Fitting a nanobody to ferrous iron transport protein A

A surface that mixes hydrophobic side chains with charged ones asks a binder to cover the first without stranding the second away from water or a polar partner. The site on archaeal ferrous iron transport protein A posed this problem, with methionine, leucine and proline lying beside arginines, an aspartate and exposed backbone. Nothing was tested at the bench, so all structures and effects on binding described here are computed predictions.

The target sequence was: MNSRYERLSNAPENLELKIVRINSRNPIVRRKLMDLGLLPGTKVKIVRRAPLGDPIEISVKGYQLSLRICEAEHVIVAENGKVKQHDSTSFPKRR

The starting nanobody was: EVQLVESGGGLVQAGGSLRLSCVASGIGSNLEYAAWYRQPPGNERDWVATIAINHIDYADSVKGRFTVSRDNAKNTLYLQMNSLEPEDTATYYCWDLFREIWGQGTLVTVSS

Predicted starting complex, target first:
């Protein structure tokens, strides 16, 4: 068990991830994210980042939407526990 | 003020079944966005299932064995766990996603 919980804002592009929870104390931000369908269990992938790194475009449930980094940092994600890397020195917390 | 109380945990043999309940108090009738998580001994809390108005989803490890449901009249969330395996041993937590509150958990131990 390691750093299975990473912020979506820091995730690599093109890696399929699953949302584990929304971590924000601002109820307006939480409601917005949940209304966009960003719920625990939902699969998500960063498709691209804007040239300055913000916003990011993500693929969710067959459609794409744009998130600001200040929103995406509240979305906690993890891989499905399937393929993992791969490294024999796997540790740190990347992730 | 809002509280969530999980119950229904206990010791059960592998292959058995158990039904957990999560009762919300202080909220009108609404676990609008809710989820179950579990924390195996010595590990981090992992997501198990999500229920929202028109959406139910499960972690791959429990799909087909666990069913989440909601009784709005009782303001209660349920987790029906069937075909339990030793790796399902964990403390199970209910989580109100919108208010970001959790209960104190209920321990499930599955013996082989």
């Amino acid at each position: 068990m390691n750093s299975r919980y990473e912020r979506l804002s820091n995730a690599p592009e093109n890696l399929e991830l699953k949302i584990v929870r929304i971590n924000s104390r601002n109820p307006i931000v939480r409601r917005k994210l949940m209304d966009l369908g960003l719920l625990p269990g939902t699969k998500v992938k960063i498709v691209r980042r804007a040239p300055l790194g913000d916003p990011i475009e993500i693929s969710v449930k067959g459609y794409q939407l744009s998130l600001r980094i200040c929103e995406a940092e509240h979305v906690i994600v993890a891989e499905n526990g399937k393929v993992k890397q791969h490294d024999s020195t796997s540790f740190p917390k990347r992730r | 003020e809002v509280q969530l109380v999980e119950s229904g945990g206990g010791l059960v043999q592998a292959g058995g079944s158990l039904r957990l309940s999560c009762v919300a108090s202080g909220i009108g009738s609404n676990l609008e966005y809710a989820a179950w998580y579990r924390q195996p001994p010595g590990n981090e809390r992992d997501w198990v299932a999500t229920i929202a108005i028109n959406h139910i989803d499960y972690a791959d490890s429990v799909k087909g064995r666990f069913t989440v449901s909601r009784d709005n009249a009782k303001n209660t969330l349920y987790l029906q766990m069937n075909s339990l395996e030793p790796e399902d041993t964990a403390t199970y937590y209910c989580w109100d996603l919108f208010r970001e509150i959790w209960g104190q958990g209920t321990l499930v131990t599955v013996s082989s």

Residues are numbered sequentially along each chain, not by an antibody scheme. In the binder's first binding loop, CDR1, E32 formed a salt bridge with target R31, while Y33 lay against target M34 and L39 and hydrogen-bonded to D35. From CDR2, T50 bonded to the backbone of target P40, and H55 touched target L39. In CDR3, L97 met target P40, F98 covered target R31 and M34, and E100 paired with target R30. Framework residues Y37 and W47 added further contacts. Each mutant was compared with its parent, the best design up to that point.

The substitution L97→F, in CDR3, was expected to hurt. Leucine had rested on target P40, but with phenylalanine the binder could not be placed reliably. The larger, more rigid ring may have needed more room than this spot offered, and leucine was retained.

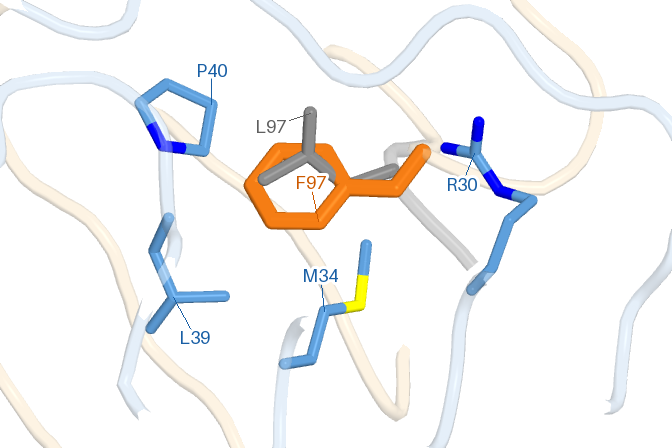
L97→F near target R30, M34, L39 and P40, with the old side chain gray, the new one orange and target residues blue, as in all close-ups. Dashes in these pictures mark polar contacts in a single prediction; the text follows the consensus of the predictions, so the two can differ.

R99→Y, also in CDR3, left predicted binding about the same. The arginine had only grazed target R30, so there was probably little to lose. The mutant's pose was uncertain, leaving the tyrosine's contacts unknown, and the parent was kept.

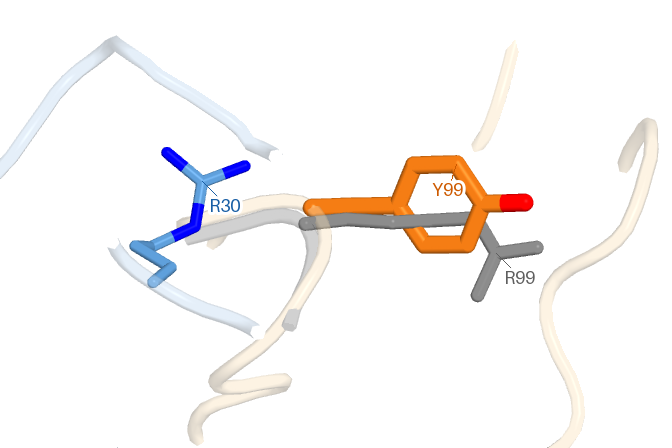
R99→Y beside target R30, with the mutant laid onto the parent's pose.

In CDR2, H55→F made no appreciable difference to predicted binding. Histidine and phenylalanine both leaned on target L39, which suggested that either flat ring could cover this leucine. The substitution was not adopted.

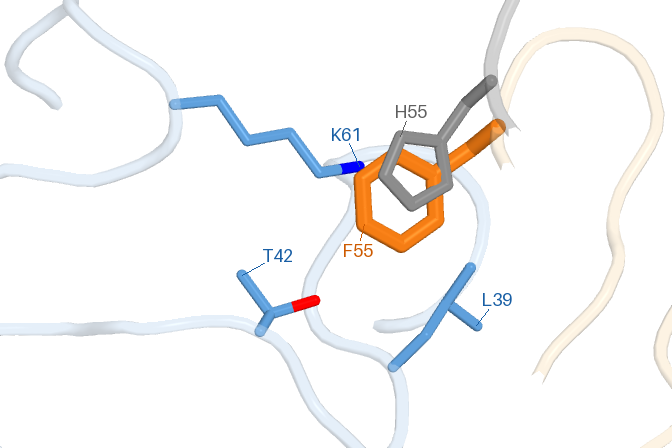
H55→F with target L39, T42 and K61.

L97→V gave a better predicted binder. Valine kept the contact that leucine had made with target P40 and added one with M34. Taken with the phenylalanine result, this suggested that a compact hydrophobic group let CDR3 settle more easily between the target's helix and the adjoining loop. This mutant became the parent.

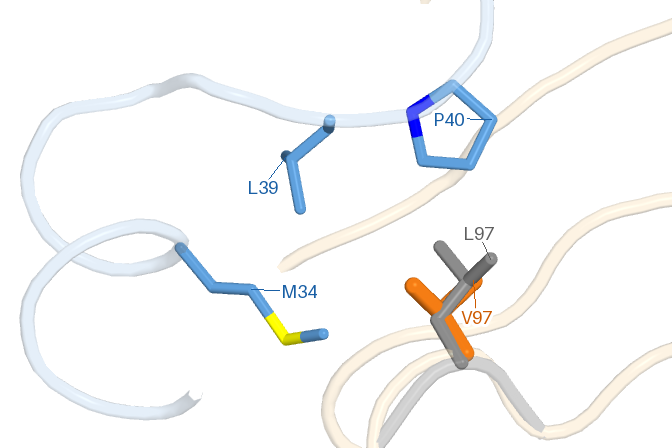
L97→V near target M34, L39 and P40, with the old binder laid onto the new pose.

With E32→D in CDR1, the nanobody was expected to be a much weaker binder. Glutamate had formed a salt bridge with R31 on the target helix, whereas the aspartate mutant had no dependable pose. Aspartate holds the same charge on a chain one carbon shorter, and may have put it in an awkward place. E32 stayed.

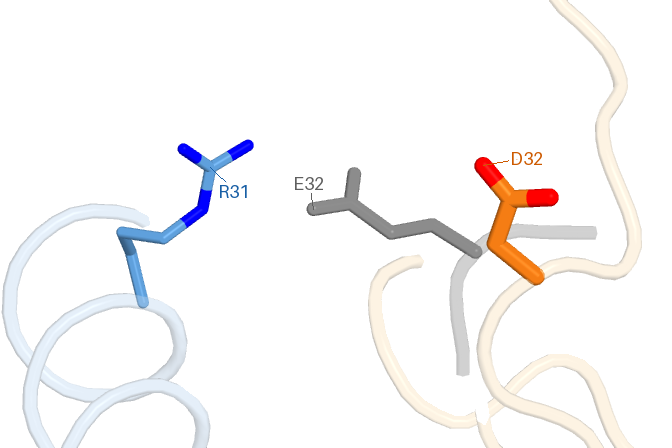
E32→D beside target R31.

T50→S, in CDR2, was expected to help greatly. Both residues touched target L39 and hydrogen-bonded to the backbone of P40, so the differences lay elsewhere. Binder H55 gained contact with target G37, while the backbone of V97 bonded to target R30 and E100 settled against that same arginine. Contacts of binder Y37 with target F91 and of H55 with target K61 were lost. Removing threonine's methyl group while keeping the hydroxyl perhaps let the whole binder sit more favorably. S50 was carried forward with V97.

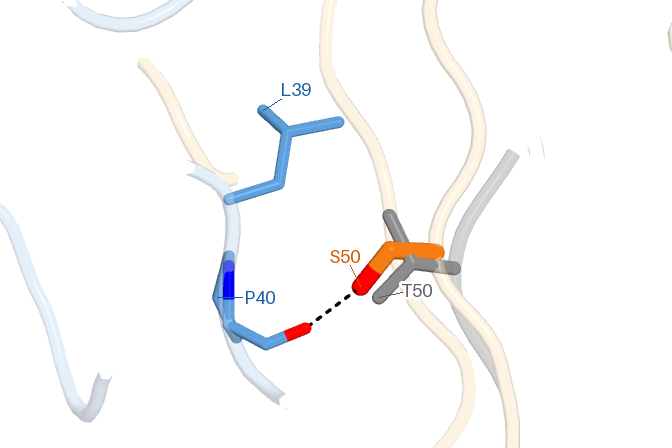
T50→S with target L39 and P40.

The CDR3 mutant E100→Q was neither a better nor a poorer predicted binder. Glutamate had formed salt bridges with target R21 and R30, while neutral glutamine bonded to the backbone of target I22 and touched F91. Binder Y33 also exchanged contact with target L39 for R31, and V97 lost its backbone bond. Gains and losses apparently balanced, and the parent stood.

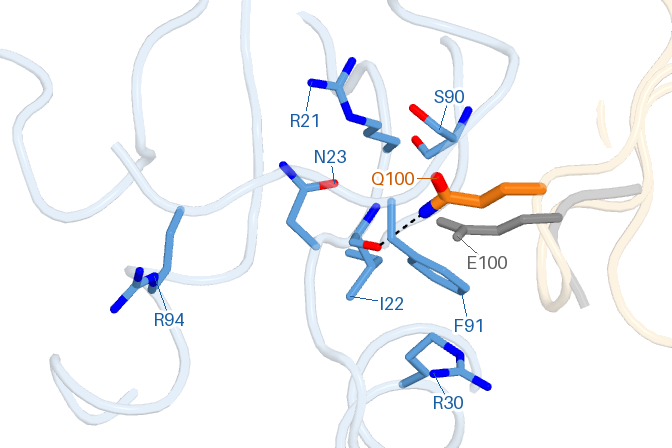
E100→Q among target residues including R21, I22, R30 and F91.

S50→W was expected to hurt severely. Serine had fitted against target L39 and bonded to the P40 backbone, but no trustworthy pose emerged with tryptophan. Since even threonine had fared worse than serine, crowding against this target loop was a likely cause. Serine was kept.

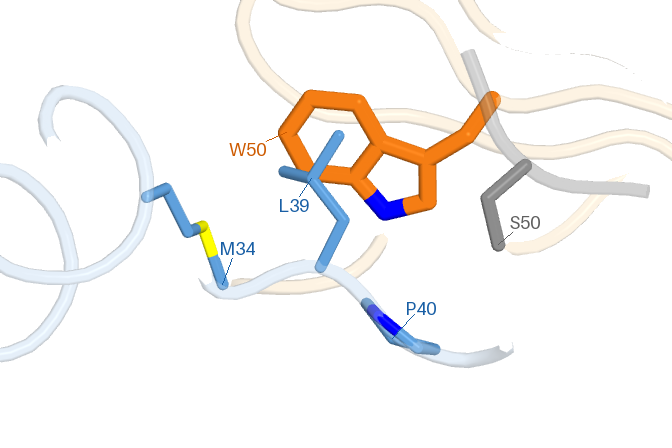
S50→W near target M34, L39 and P40.

A far poorer predicted binder came from Y33→V in CDR1. Tyrosine had spanned target M34, D35 and L39 and hydrogen-bonded to D35, and the valine mutant could not be positioned with confidence. Valine has neither the ring's reach nor its hydroxyl, so it probably could not serve this mixed patch. The substitution was discarded.

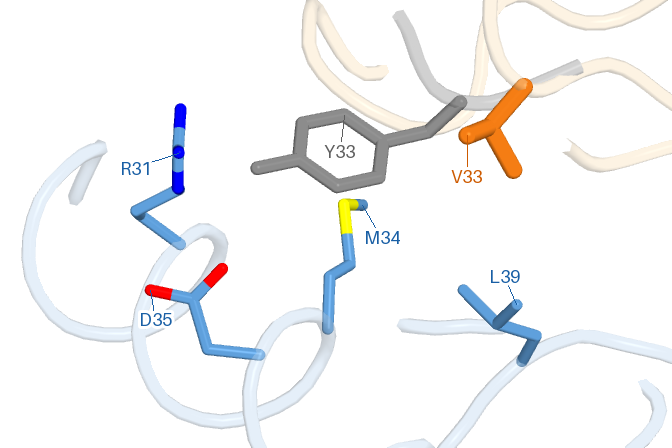
Y33→V with target R31, M34, D35 and L39.

The A52→G mutant, altered in CDR2, was expected to be a stronger binder. Alanine and glycine each only brushed target L39, so the local contacts did not explain the gain. Elsewhere, binder Y33 gained contact with target R31, and binder W95 with target P92. The missing methyl group or glycine's freer backbone may have allowed a small adjustment. G52 joined S50 and V97 in the parent.

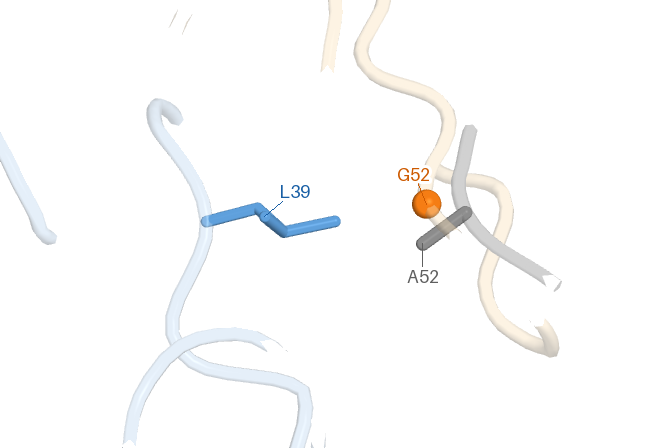
A52→G beside target L39.

Y33→V, repeated in this new parent, was again expected to hurt badly. The tyrosine now lay against target R31, M34, D35 and L39 and hydrogen-bonded to both R31 and D35. With valine the pose was once more unreliable, so the change in CDR2 had not made the tyrosine dispensable, and Y33 remained.

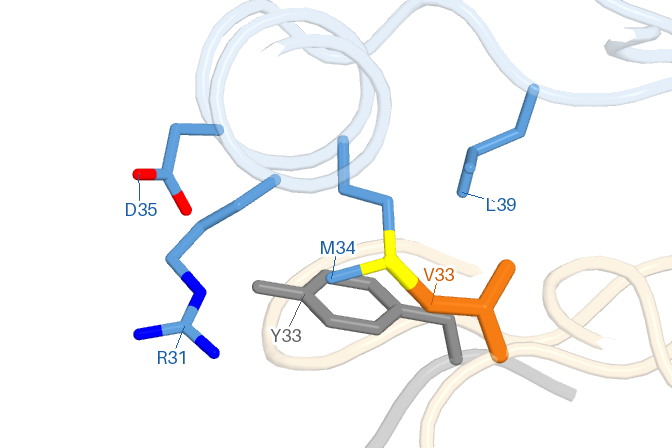
Y33→V in the G52 parent, with target R31, M34, D35 and L39.

G52→N produced a much poorer predicted binder. Asparagine made more contact than glycine had, pressing on target L39 and bonding to the backbone of M34. However, binder E32 now sat close to target D35, bringing two negative charges together. That repulsion, or the strain of fitting a larger residue where glycine had outdone alanine, may have outweighed the new bond. Glycine was retained.

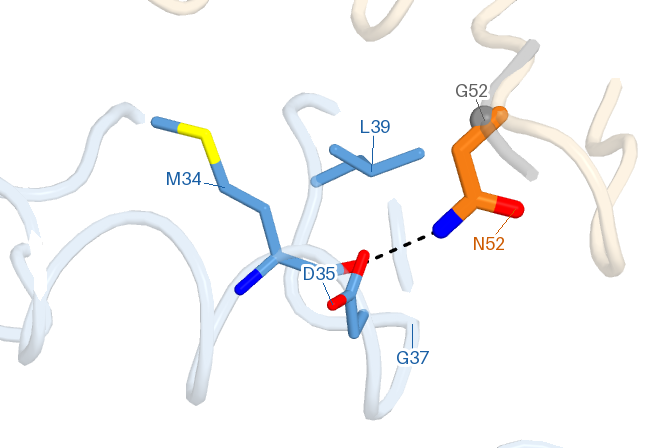
G52→N near target M34, D35, G37 and L39.

Further along CDR2, I56→Y was expected to have little effect. Isoleucine had scarcely reached target K61, and tyrosine bonded to that lysine through its own backbone. The ring itself found no partner, which may explain why the added bulk brought no benefit. The parent was unchanged.

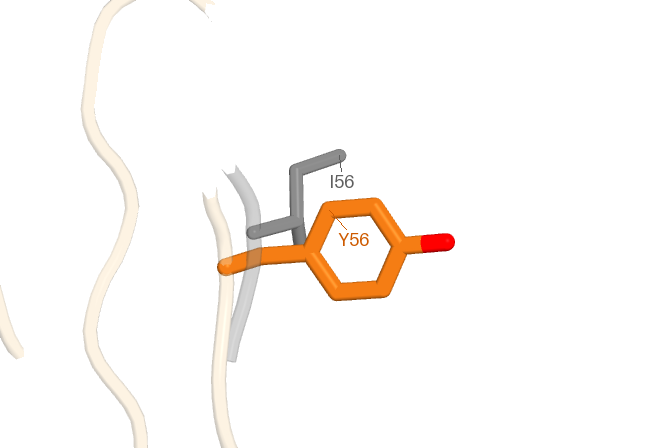
I56→Y, with no target residue close enough to be drawn.

Predicted binding held about level with E100→Y. The salt bridges to target R21 and R30 gave way to hydrogen bonds with the backbone of target I22 and S24, and the tyrosine lay against I22 and R30. Binder Y37 picked up target V83, while W95 lost target P92 and V97 lost its backbone bond. As with glutamine, other contacts seemed able to replace the charge pairing without improving on it. E100 was kept.

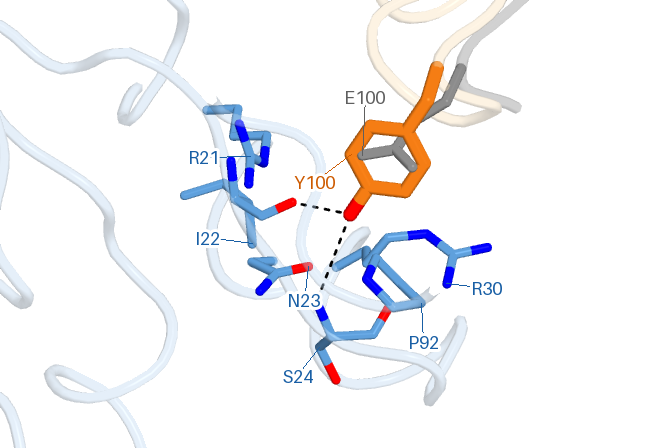
E100→Y among target R21, I22, N23, S24, R30 and P92.

R99→H was expected neither to help nor to hurt. Histidine, like arginine, made only glancing contact with target R30. Together with the earlier tyrosine mutant, this suggested that the position contributed little to the interface, and arginine was left in place.

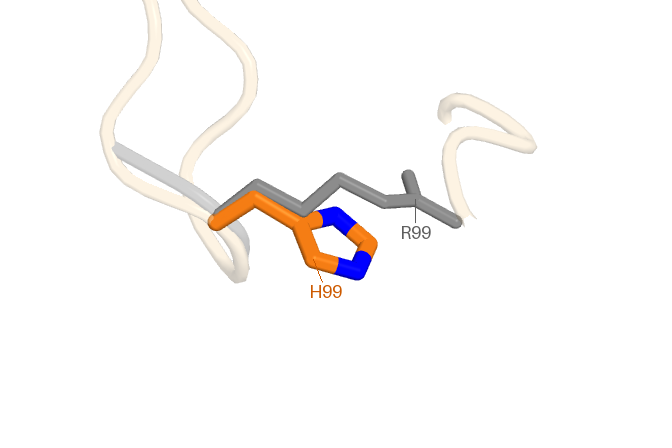
R99→H, with no target residue near enough to appear.

The E32→T mutant was about as good a predicted binder as its parent, and was not adopted. Threonine made no lasting target contact, so the salt bridge to R31 disappeared, along with the bond from binder Y33 to target R31 and the contact of W95 with target P92. The salt bridge thus looked dispensable, at least in this parent. Aspartate's earlier penalty may have reflected a misplaced charge more than a lost pairing, though the contacts did not settle this.

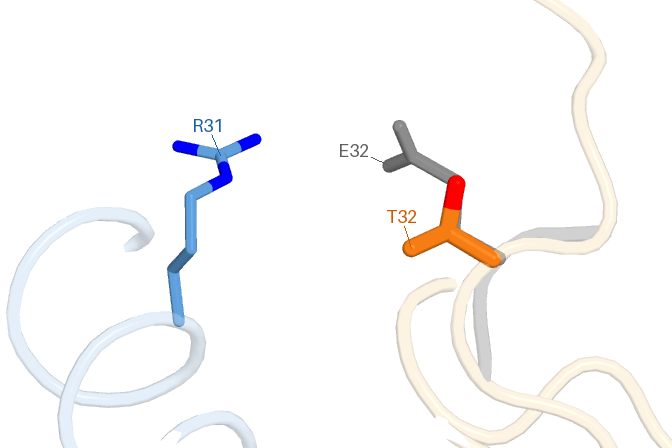
E32→T beside target R31.

F98→G, in CDR3, was expected to give a much weaker binder. The ring had covered P27, R30, R31 and M34 along the target helix, and glycine kept only the backbone hydrogen bond to R30. The binder shifted, with W95 moving from target P92 to R21 and P40, and Y33 losing its bond to target R31 and its packing against D35. Arginine side chains have nonpolar stems, and covering these along with the proline and methionine probably anchored the loop. F98 stayed.

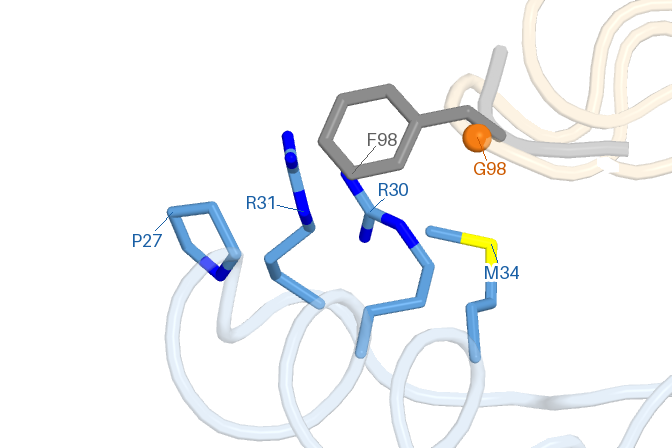
F98→G with target P27, R30, R31 and M34.

Y33→N made a far poorer predicted binder and was rejected. Tyrosine's contacts with target R31, M34, D35 and L39 gave way to a pose too uncertain to interpret. Asparagine can form hydrogen bonds and valine can make hydrophobic contacts, yet neither sufficed, suggesting that this position needed the size of the ring, perhaps together with its polar tip.

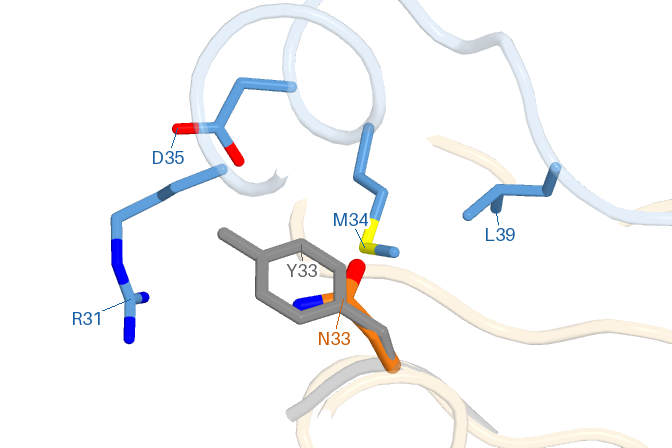
Y33→N near target R31, M34, D35 and L39, with the mutant laid onto the parent's pose.

The best design overall carried T50→S + A52→G + L97→V. It was expected to be a much stronger binder than the starting nanobody, and its interface was modelled with confidence.

Its sequence was: EVQLVESGGGLVQAGGSLRLSCVASGIGSNLEYAAWYRQPPGNERDWVASIGINHIDYADSVKGRFTVSRDNAKNTLYLQMNSLEPEDTATYYCWDVFREIWGQGTLVTVSS

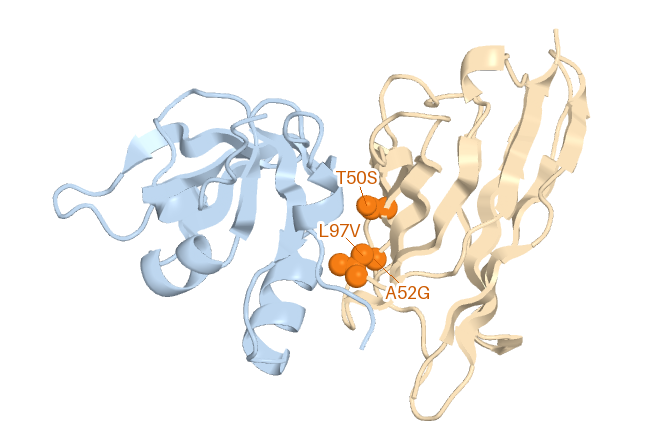
The whole final complex, with the target pale blue, the binder pale orange and the side chains that differ from the start as orange spheres.

For this target, the predictions favored two aromatic anchors with small residues nearby. Binder Y33 supplied a ring for target M34 and L39 and hydrogen bonds for R31 and D35, while F98 covered the target helix from P27 to M34. Near target L39 and P40, the binder did best with serine at 50, glycine at 52 and valine at 97, each smaller than the residue it replaced. The framework also took part, including W47 against target P40 and G41 and D60 paired with target K43, although these positions were never varied.

The predictions argued against shrinking either anchor, adding bulk at binder positions 50, 52 or 97, or placing aspartate at 32. Positions 55, 56, 99 and 100 tolerated the substitutions tried, and 32 tolerated threonine, all without gain. Individual salt bridges and extra hydrogen bonds were poor guides to predicted binding, which appeared to depend more on keeping both rings and leaving the binder room to seat them.